# Antibody Fv variants against a VapC family toxin

The target is a type II toxin-antitoxin system VapC family toxin from Prevotellaceae.

Target sequence: MNYLLDTNICVYFMRGKRNVAAKISEIGQEHFFISEMTLGELLYGAQCSDRPSENIRAVHVFCQYVTILPMANIWNEFAVQKAFLRKKGQLIEDADIIIGTTAIINNMVMVTENVKHIGRLNGIVVVNWMEK

Starting Fv, numbered sequentially along each chain: VH: QVQLQESGPGLVKPSETLSLTCTVSGFSMFYQYFHWVRQAPGKGLEWLGVISFFGYAEYNTPFTSRLTISVDTSKNQFSLKLSSVTAADTAVYYCARRVESKFDHWGQGTLVTVSS VL: EIVLTQSPDFQSVTPKEKVTITCRASQSIGTDLHWYQQKPDQSPKLLIKHASTLVSGIPSRFSGSGSGTDFTLTINSLEAEDAATYYCQQYAGDEWTFGQGTKLEIK

Predicted structure:
């Protein structure tokens, strides 16, 4: 089973919260993926931090433990998904559509706390590791 | 068996940098989180900061400008540097491993005195 | 910022008596609280995890209770070896903070 991690899940891993590190260690790092959008969001967060140089380096080291998926091949499906949500009056943030579409195209389970909004995407499979 | 051991100079002059190393054994550092906690004489425990095995660090707010924590998994070590020390930084310094939410193993502590 | 306030700061106690130590959080932390024991010249030792779960190897005279903002550590029949300082520690917030400590001494 391959998993695409939401940006917030990556932040939990970096901070050592919510037992995310234990789940990744148990399942095996080869099963974990992130979108290039998530990489961008993590780098942005590092740039806004008190220690930008240290935290950018930490993001790059973190990336050695996941596989980064390209965005170049998602745009036709992104457009389909966004139009679908617009017709239903259920739009979500573009970054979430991009990340969720990446999961759909790559046949992955998306790990997110935002099940309600991400679950609006057609054909997505989501899991919330934070629920007990 | 899990062990953590602090090392470094016991005496540091005011305005200089306090530098300590924690050496770990009996477990893999991967997917683990490592903390520094100190205790001034006669006072309570004060959390200083944390570092992940891949080098992501967070610091207690009063220390964000003076404190750097680093990790070297190839040496089974993580370290602390506290710059511009004063007598208020005199304390026993502990390193600790955190598993999930718990500080389950601590070093024995090392006293660092800041004095002229 | 979550502040933990323990009560009392200090207590002189007679062996075999029941001792109660409290910890109050400045905002709700659910059960995200641990208790530690620190004897003189020793590092802290985990006693109670998740507010109420006794750690393996800790004597059954120790117990913990509470949720939300009010937490209690109880020693049902104090022994001389229990003379120590006790700390609560929260893990609900962004930082890993401790209460100020409660020192127990034997009369």
């Amino acid at each position: 089973m391959n998993y695409l991690l939401d940006t917030n899940i990556c932040v939990y891993f970096m901070r050592g919260k919510r037992n995310v590190a234990a789940k990744i260690s148990e399942i095996g790092q080869e099963h974990f993926f992130i979108s290039e959008m998530t990489l961008g969001e993590l780098l942005y967060g590092a740039q806004c931090s008190d220690r930008p140089s240290e935290n950018i380096r930490a993001v790059h080291v973190f990336c050695q433990y996941v596989t980064i998926l390209p965005m170049a091949n998602i745009w036709n499906e992104f457009a389909v998904q966004k139009a679908f949500l617009r017709k239903k009056g259920q739009l979500i943030e573009d970054a979430d559509i991009i990340i969720g579409t990446t999961a759909i195209i790559n046949n992955m389970v998306m790990v997110t706390e935002n099940v309600k909004h991400i679950g609006r995407l057609n054909g997505i499979v989501v899991v919330n590791w934070m629920e007990k | 068996q899990v062990q953590l051991q602090e090392s470094g100079p016991g005496l540091v002059k005011p305005s200089e940098t306090l530098s300590l190393t924690c050496t770990v054994s009996g477990f893999s550092m991967f997917y683990q989180y490592f903390h520094w906690v100190r205790q001034a004489p006669g006072k309570g425990l004060e959390w200083l900061g944390v570092i992940s095995f891949f080098g992501y660090a967070e610091y207690n707010t009063p220390f964000t400008s003076r404190l750097t924590i680093s990790v070297d998994t190839s040496k089974n070590q993580f370290s602390l540097k506290l710059s511009s020390v004063t007598a208020a930084d005199t304390a026993v310094y502990y390193c600790a491993r955190r598993v999930e939410s718990k500080f389950d193993h601590w070093g024995q502590g090392t006293l660092v005195t800041v004095s002229s | 910022e979550i502040v933990l306030t323990q009560s009392p700061d200090f207590q002189s106690v007679t062996p075999k008596e029941k001792v109660t130590i409290t910890c109050r959080a400045s905002q709700s932390i659910g059960t995200d609280l641990h208790w530690y024991q620190q004897k003189p010249d020793q590092s802290p030792k985990l006693l109670i995890k998740h507010a109420s779960t006794l750690v393996s190897g800790i004597p059954s005279r120790f117990s913990g209770s509470g949720s939300g903002t009010d937490f209690t550590l109880t020693i049902n029949s104090l022994e001389a070896e229990d003379a120590a300082t006790y700390y609560c520690q929260q893990y609900a917030g962004d930082e890993w903070t401790f209460g100020q400590g409660t020192k127990l001494e034997i009369k």

All structures and binding outcomes here are computed predictions, and none has been measured.

## 1. Heavy F54L

Heavy F54L, in CDR-H2, is predicted to be beneficial. The phenylalanine rests against target Phe13, Met14, Val61 and Phe62, and leucine keeps these partners while also reaching Tyr65. A branched aliphatic side chain may fit this hydrophobic patch better than a flat ring. This variant becomes the current lead.

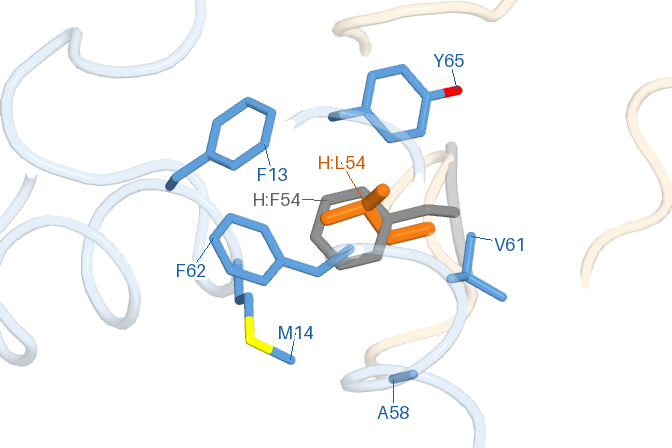
Heavy F54L (old side chain gray, new orange) is shown with target Phe13, Met14, Val61, Phe62 and Tyr65 (blue). Throughout, dashed lines are the polar contacts of just the one model drawn; a bond that most other predictions lack is treated as absent in the text.

## 2. Heavy Y33F + L54F

The prediction for heavy Y33F + L54F is strongly deleterious. Without its hydroxyl, heavy residue 33 in CDR-H1 still touches target Arg15, Gly16 and Ala21 but cannot hydrogen-bond to the Phe13 backbone. Heavy residues 54 and 31 both lose target Tyr65. Undoing variant 1 presumably explains part of the cost, and the missing bond may add to it.

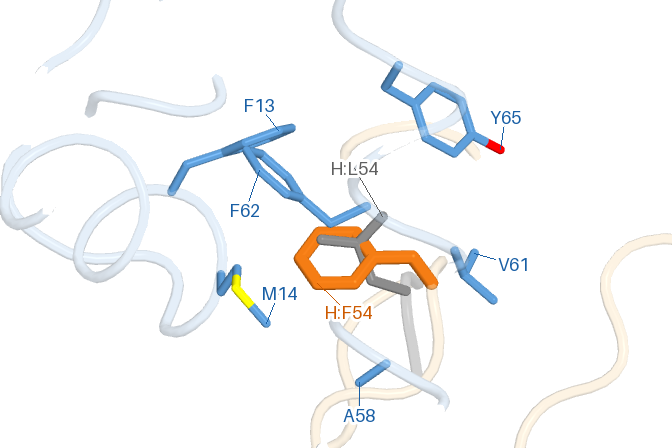
Heavy L54F is shown with target Phe13, Met14, Val61, Phe62 and Tyr65.

## 3. Heavy Y33N + Y56F

Heavy Y33N + Y56F is also predicted to be strongly deleterious. The short heavy Asn33 loses the bond to target Phe13 and only grazes Arg15 and Gly16, while heavy Phe56 in CDR-H2 gives up target Arg15. Light Asp94 loses its salt bridge to target Arg15, and light Gly93 its bond to target Lys17. New polar contacts from heavy Ser52 and Glu58 apparently fail to compensate.

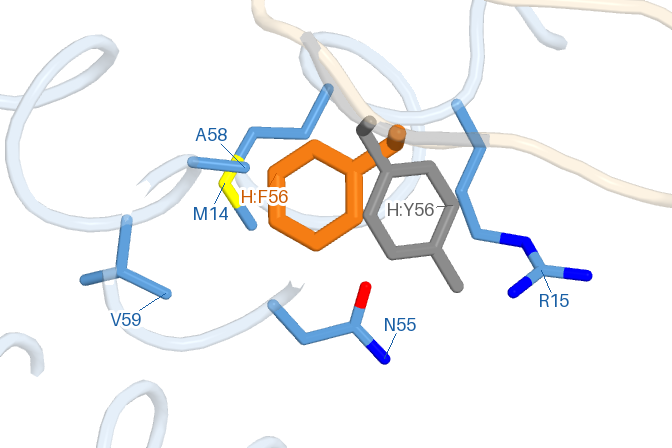
Heavy Y56F appears beside target Met14, Arg15, Asn55 and Ala58.

## 4. Heavy R98E

In CDR-H3, heavy R98E is predicted to be deleterious. Arginine hydrogen-bonds to the backbone of target Gly16, whereas glutamate hardly reaches that residue. A carboxylate has no hydrogen to offer a backbone carbonyl, which is a likely reason.

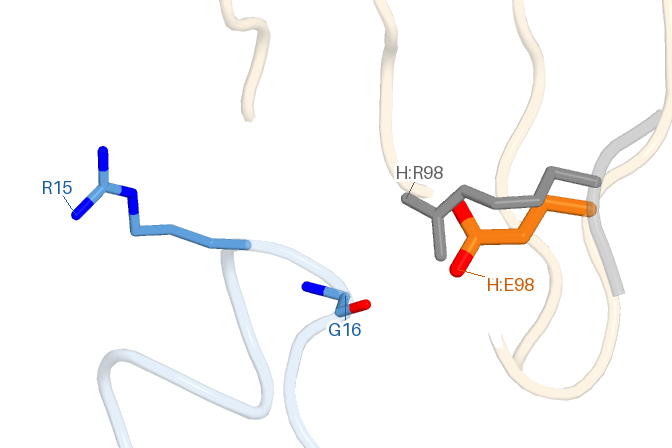
Heavy R98E is drawn with target Arg15 and Gly16.

## 5. Heavy F53L + E58D

Heavy F53L + E58D, both in CDR-H2, has a strongly deleterious predicted effect. Heavy Phe53 lies against target Phe13 and Tyr65, but leucine finds no stable contact. Heavy Asp58 keeps the salt bridge to target Arg15 without glutamate's packing. CDR-H1 contacts also change, with heavy Phe30 gaining some as Tyr31 and Tyr33 lose some. Either smaller side chain could be responsible.

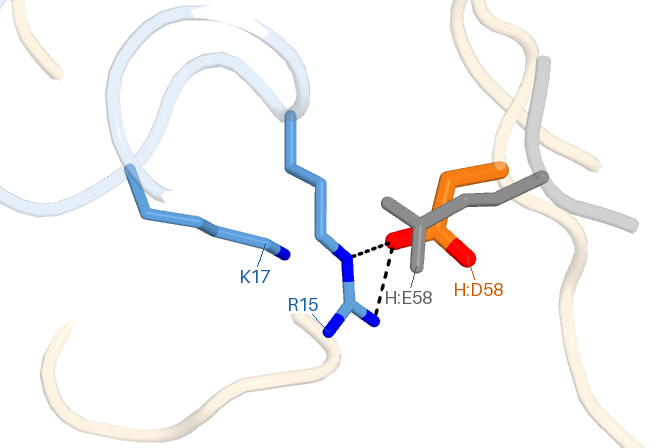
Heavy E58D is shown near target Arg15 and Lys17.

## 6. Heavy Y59D

Heavy Y59D is predicted to be deleterious. This CDR-H2 tyrosine lies against target Arg51 and hydrogen-bonds to it, and aspartate replaces both interactions with a salt bridge. The ring's broad surface seems to be worth more here than a complementary charge.

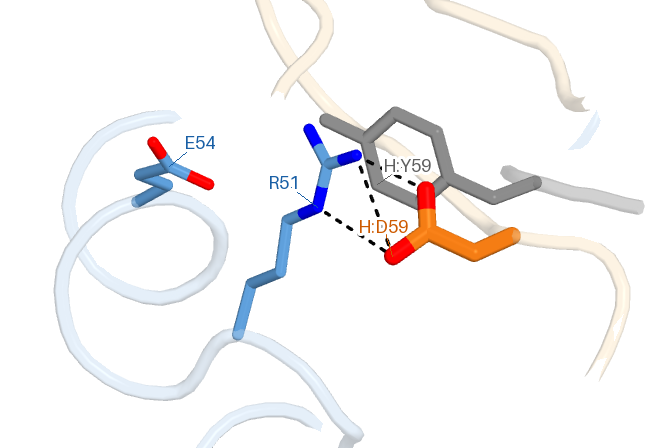
Heavy Y59D appears with target Arg51 and Glu54.

## 7. Heavy F30L + Y31G

The CDR-H1 pair heavy F30L + Y31G is predicted to be strongly deleterious. Heavy Leu30 makes firmer contact with target Tyr65, but glycine removes heavy Tyr31's packing against target Phe13, Ser25 and Tyr65 and its hydrogen bond to Gln29. Light Gly93 also loses its bond to target Lys17. The missing tyrosine is the likelier cause, although the mutations are not separated.

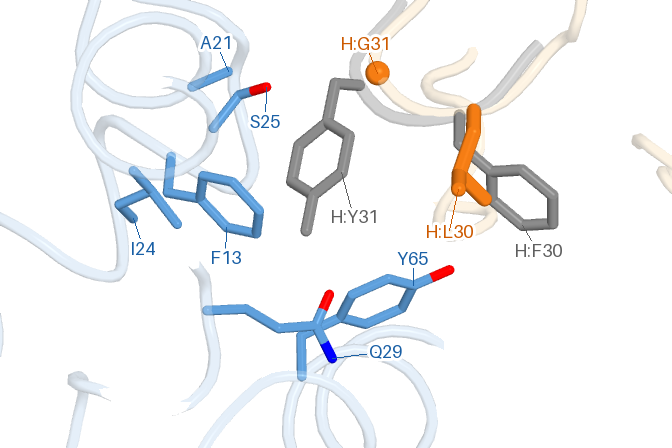
Heavy F30L + Y31G is shown with target Phe13, Ser25, Gln29 and Tyr65.

## 8. Heavy Y31D + Y56E

For heavy Y31D + Y56E, the predicted effect is strongly deleterious. Carboxylates replace the tyrosines that cover target Phe13, Met14 and their neighbours. Burying charge there would plausibly be costly, but the complex cannot be modelled with confidence, so no new contacts are available to explain the result.

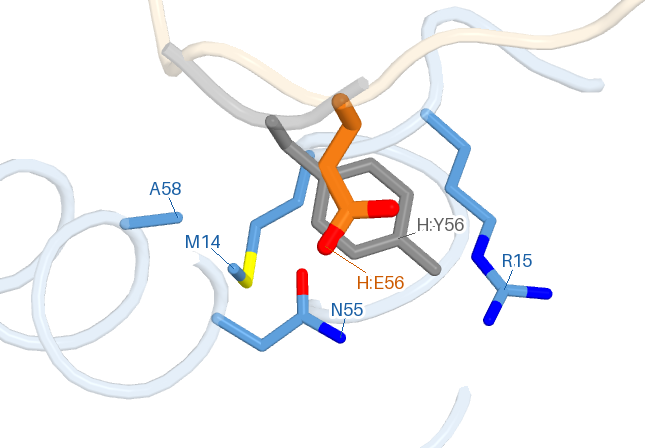
Heavy Y56E is drawn with target Met14, Arg15, Asn55 and Ala58.

## 9. Heavy F30I + R98Q

Heavy F30I + R98Q is predicted to be beneficial. Heavy Ile30 settles against target Tyr65, which phenylalanine only brushes, and heavy Gln98 preserves the bond to the target Gly16 backbone. Heavy Tyr31 gains target Ile24, and the light Asp94 backbone bonds to target Lys17. Glutamine may help by donating a hydrogen bond without bringing positive charge to a basic loop, but neither mutation can be credited alone. Both enter the current lead.

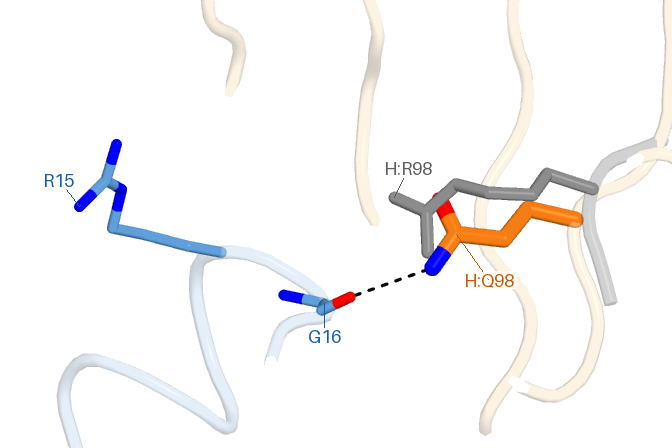
Heavy R98Q is shown beside target Arg15 and Gly16.

## 10. Heavy S52N + light Y91W

The combination heavy S52N + light Y91W is predicted to be deleterious. Both positions previously have little or no contact. Now heavy Asn52 bonds to the target Met14 backbone, and the backbone of light Trp91, in CDR-L3, bonds to target Lys17. Among other shifts, heavy Tyr31 loses target Tyr65 and heavy Leu54 loses target Phe13. The larger residues may gain their contacts at the expense of hydrophobic packing.

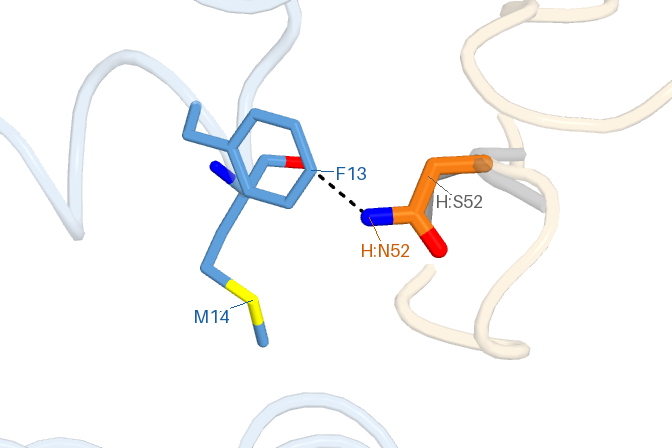
Heavy S52N appears with target Phe13 and Met14.

## 11. Heavy Y31Q + L54V

Heavy Y31Q + L54V is predicted to be strongly deleterious. Heavy Gln31 retains target Phe13 and Ser25 but loses Ile24, Tyr65 and the bond to Gln29. Heavy Val54 picks up target Ala58 but no longer reaches Phe13 or Met14. Both replacements seem too small to span the patch.

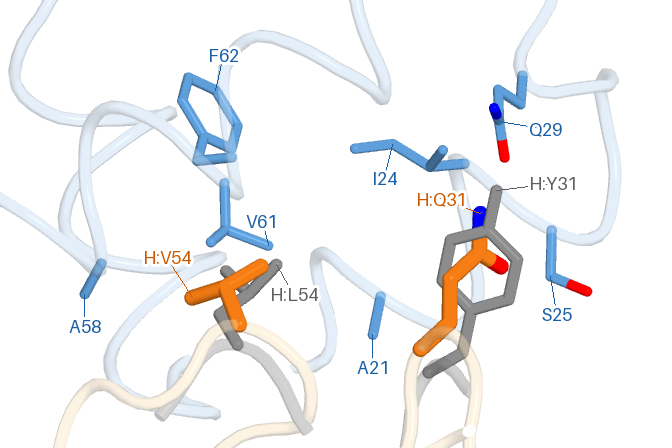
Heavy Y31Q + L54V is shown with target Ile24, Ser25, Gln29, Ala58, Val61 and Phe62.

## 12. Heavy E100D

The prediction for heavy E100D, in CDR-H3, is neutral. Either acid touches target Asn19, suggesting that side-chain length matters little here. The current lead keeps heavy Glu100.

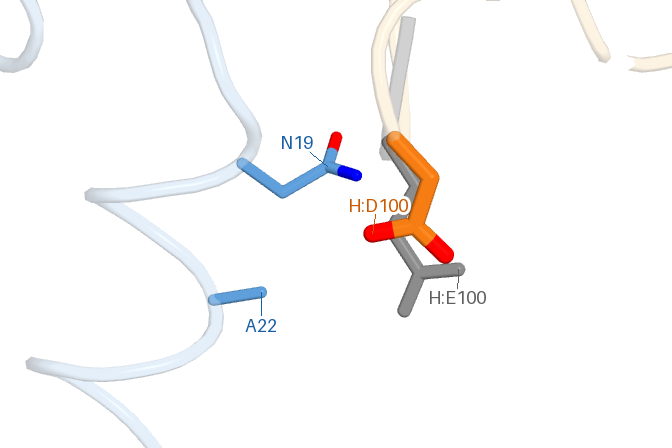
Heavy E100D is drawn with target Asn19 and Ala22.

## 13. Heavy G55I + light Y91G

Heavy G55I + light Y91G is predicted to be beneficial. In CDR-H2, heavy Gly55 scarcely meets target Ala58, whereas isoleucine lies across Arg57, Ala58 and Val61. Light Gly91 uses its backbone to bond to target Lys17, where tyrosine has no lasting contact. Heavy framework Thr68 bonds to target Arg51, and the backbone bond of light Asp94 moves from target Lys17 to Arg15. Wider helix coverage and a better fit to the loop may both contribute. The current lead takes both mutations.

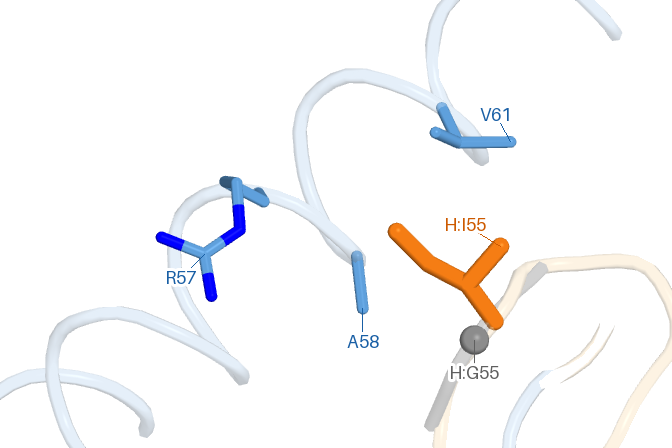
Heavy G55I appears with target Arg57, Ala58 and Val61.

## 14. Light D94E

Light D94E is predicted to be neutral. The salt bridge and backbone hydrogen bond to target Arg15 both survive, so this CDR-L3 position appears to accept either acid. Light Asp94 stays.

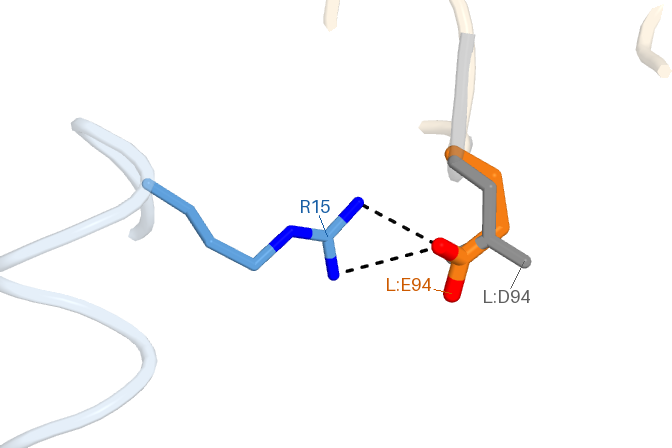
Light D94E is shown beside target Arg15.

## 15. Heavy E100Q + light G91R

Heavy E100Q + light G91R has a neutral predicted effect. Heavy residue 100 remains on the fringe of target Gly16 and Asn19. Light Arg91 trades glycine's backbone bond to target Lys17 for packing against it and a bond to the Arg15 backbone. It also puts positive charge near both, and light Gly93 loses its bond to target Lys17. Gains and costs may cancel, and neither mutation is kept.

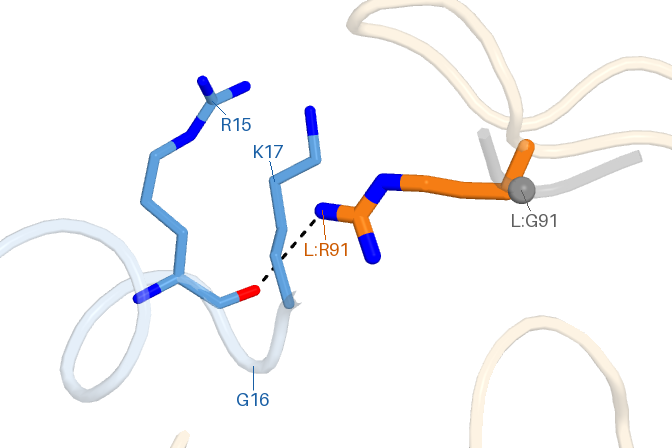
Light G91R is drawn with target Arg15, Gly16 and Lys17.

## 16. Heavy Y31M + Y33R

Heavy Y31M + Y33R is predicted to be strongly deleterious. Heavy Met31 holds only target Phe13. Heavy Arg33 bonds to the backbone of target Arg15 instead of Phe13 and keeps packing only against Gly16. Heavy Gln98 and light Gly91 lose their bonds to the target loop too. These flexible side chains seem poor substitutes for a ring tipped with a hydroxyl.

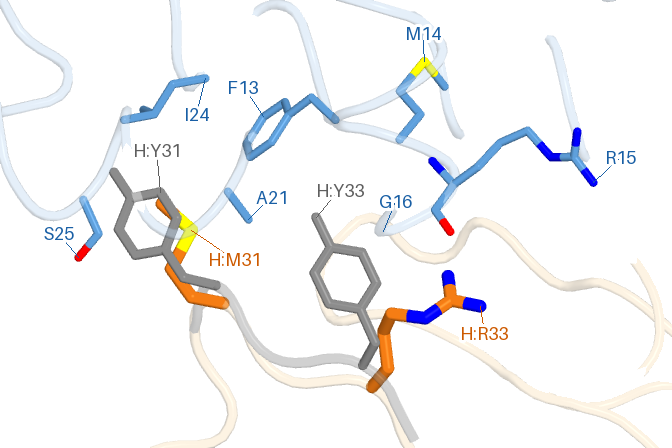
Heavy Y31M + Y33R is shown with target Phe13, Arg15, Gly16, Ala21, Ile24 and Ser25.

## 17. Heavy Y59F

Heavy Y59F is predicted to be neutral. The ring still rests on target Arg51, although the hydrogen bonds to it from heavy residues 59 and 68 disappear. Together with variant 6, this suggests that the ring matters more than the hydroxyl. Heavy Tyr59 stays.

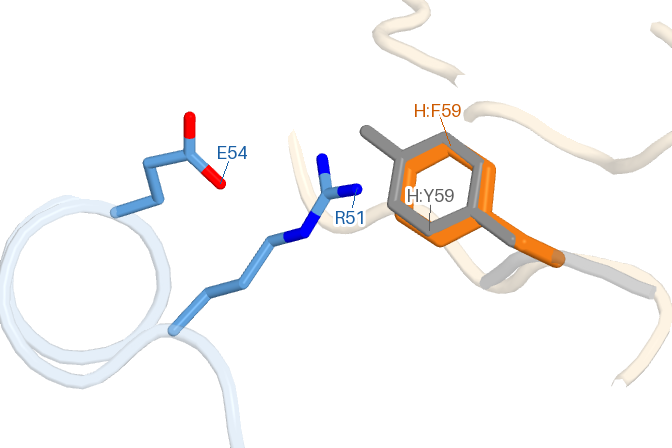
Heavy Y59F appears with target Arg51 and Glu54.

## The final lead and what the target wants

Variant 13 is the best overall. It carries heavy F30I + F54L + G55I + R98Q and light Y91G, and is predicted to bind far better than the starting Fv.

Final Fv: VH: QVQLQESGPGLVKPSETLSLTCTVSGFSMIYQYFHWVRQAPGKGLEWLGVISFLIYAEYNTPFTSRLTISVDTSKNQFSLKLSSVTAADTAVYYCARQVESKFDHWGQGTLVTVSS VL: EIVLTQSPDFQSVTPKEKVTITCRASQSIGTDLHWYQQKPDQSPKLLIKHASTLVSGIPSRFSGSGSGTDFTLTINSLEAEDAATYYCQQGAGDEWTFGQGTKLEIK

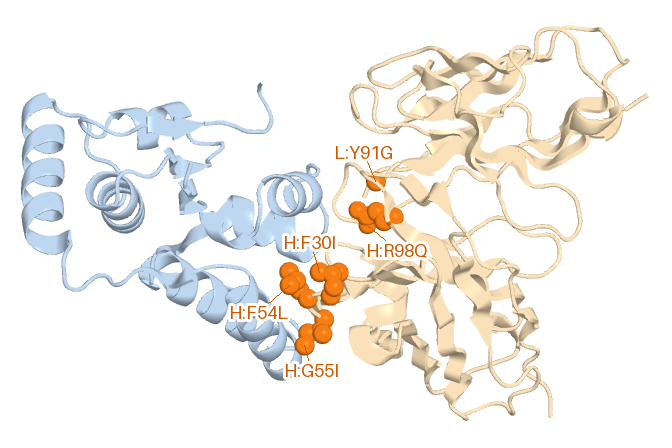
The final complex shows the target in pale blue and the binder in pale orange, with side chains that differ from the start as orange spheres.

The predictions favor close hydrophobic coverage of target Phe13, Met14, Val61, Phe62 and Tyr65. Leucine at heavy 54 is the only gain shown in isolation. It is accompanied by heavy Phe53 and by isoleucines at heavy 30 and 55, each introduced in a beneficial pair. Heavy Tyr31, Tyr33 and Tyr56 supply broad packing, and the first two add hydrogen bonds. Every variant replacing one of these tyrosines fares far worse, though always with a second mutation present.

Along target Arg15 to Lys17, the favored arrangement has acids at heavy 58 and light 94, a hydrogen-bond donor such as glutamine at heavy 98, and backbone bonds from CDR-L3. Target Arg51 is best met by an aromatic ring at heavy 59. Heavy 100 and light 94 tolerate conservative changes.

The predictions argue against shrinking the central tyrosines, placing acids at heavy 59 or 98, and adding polar contacts at the cost of hydrophobic packing.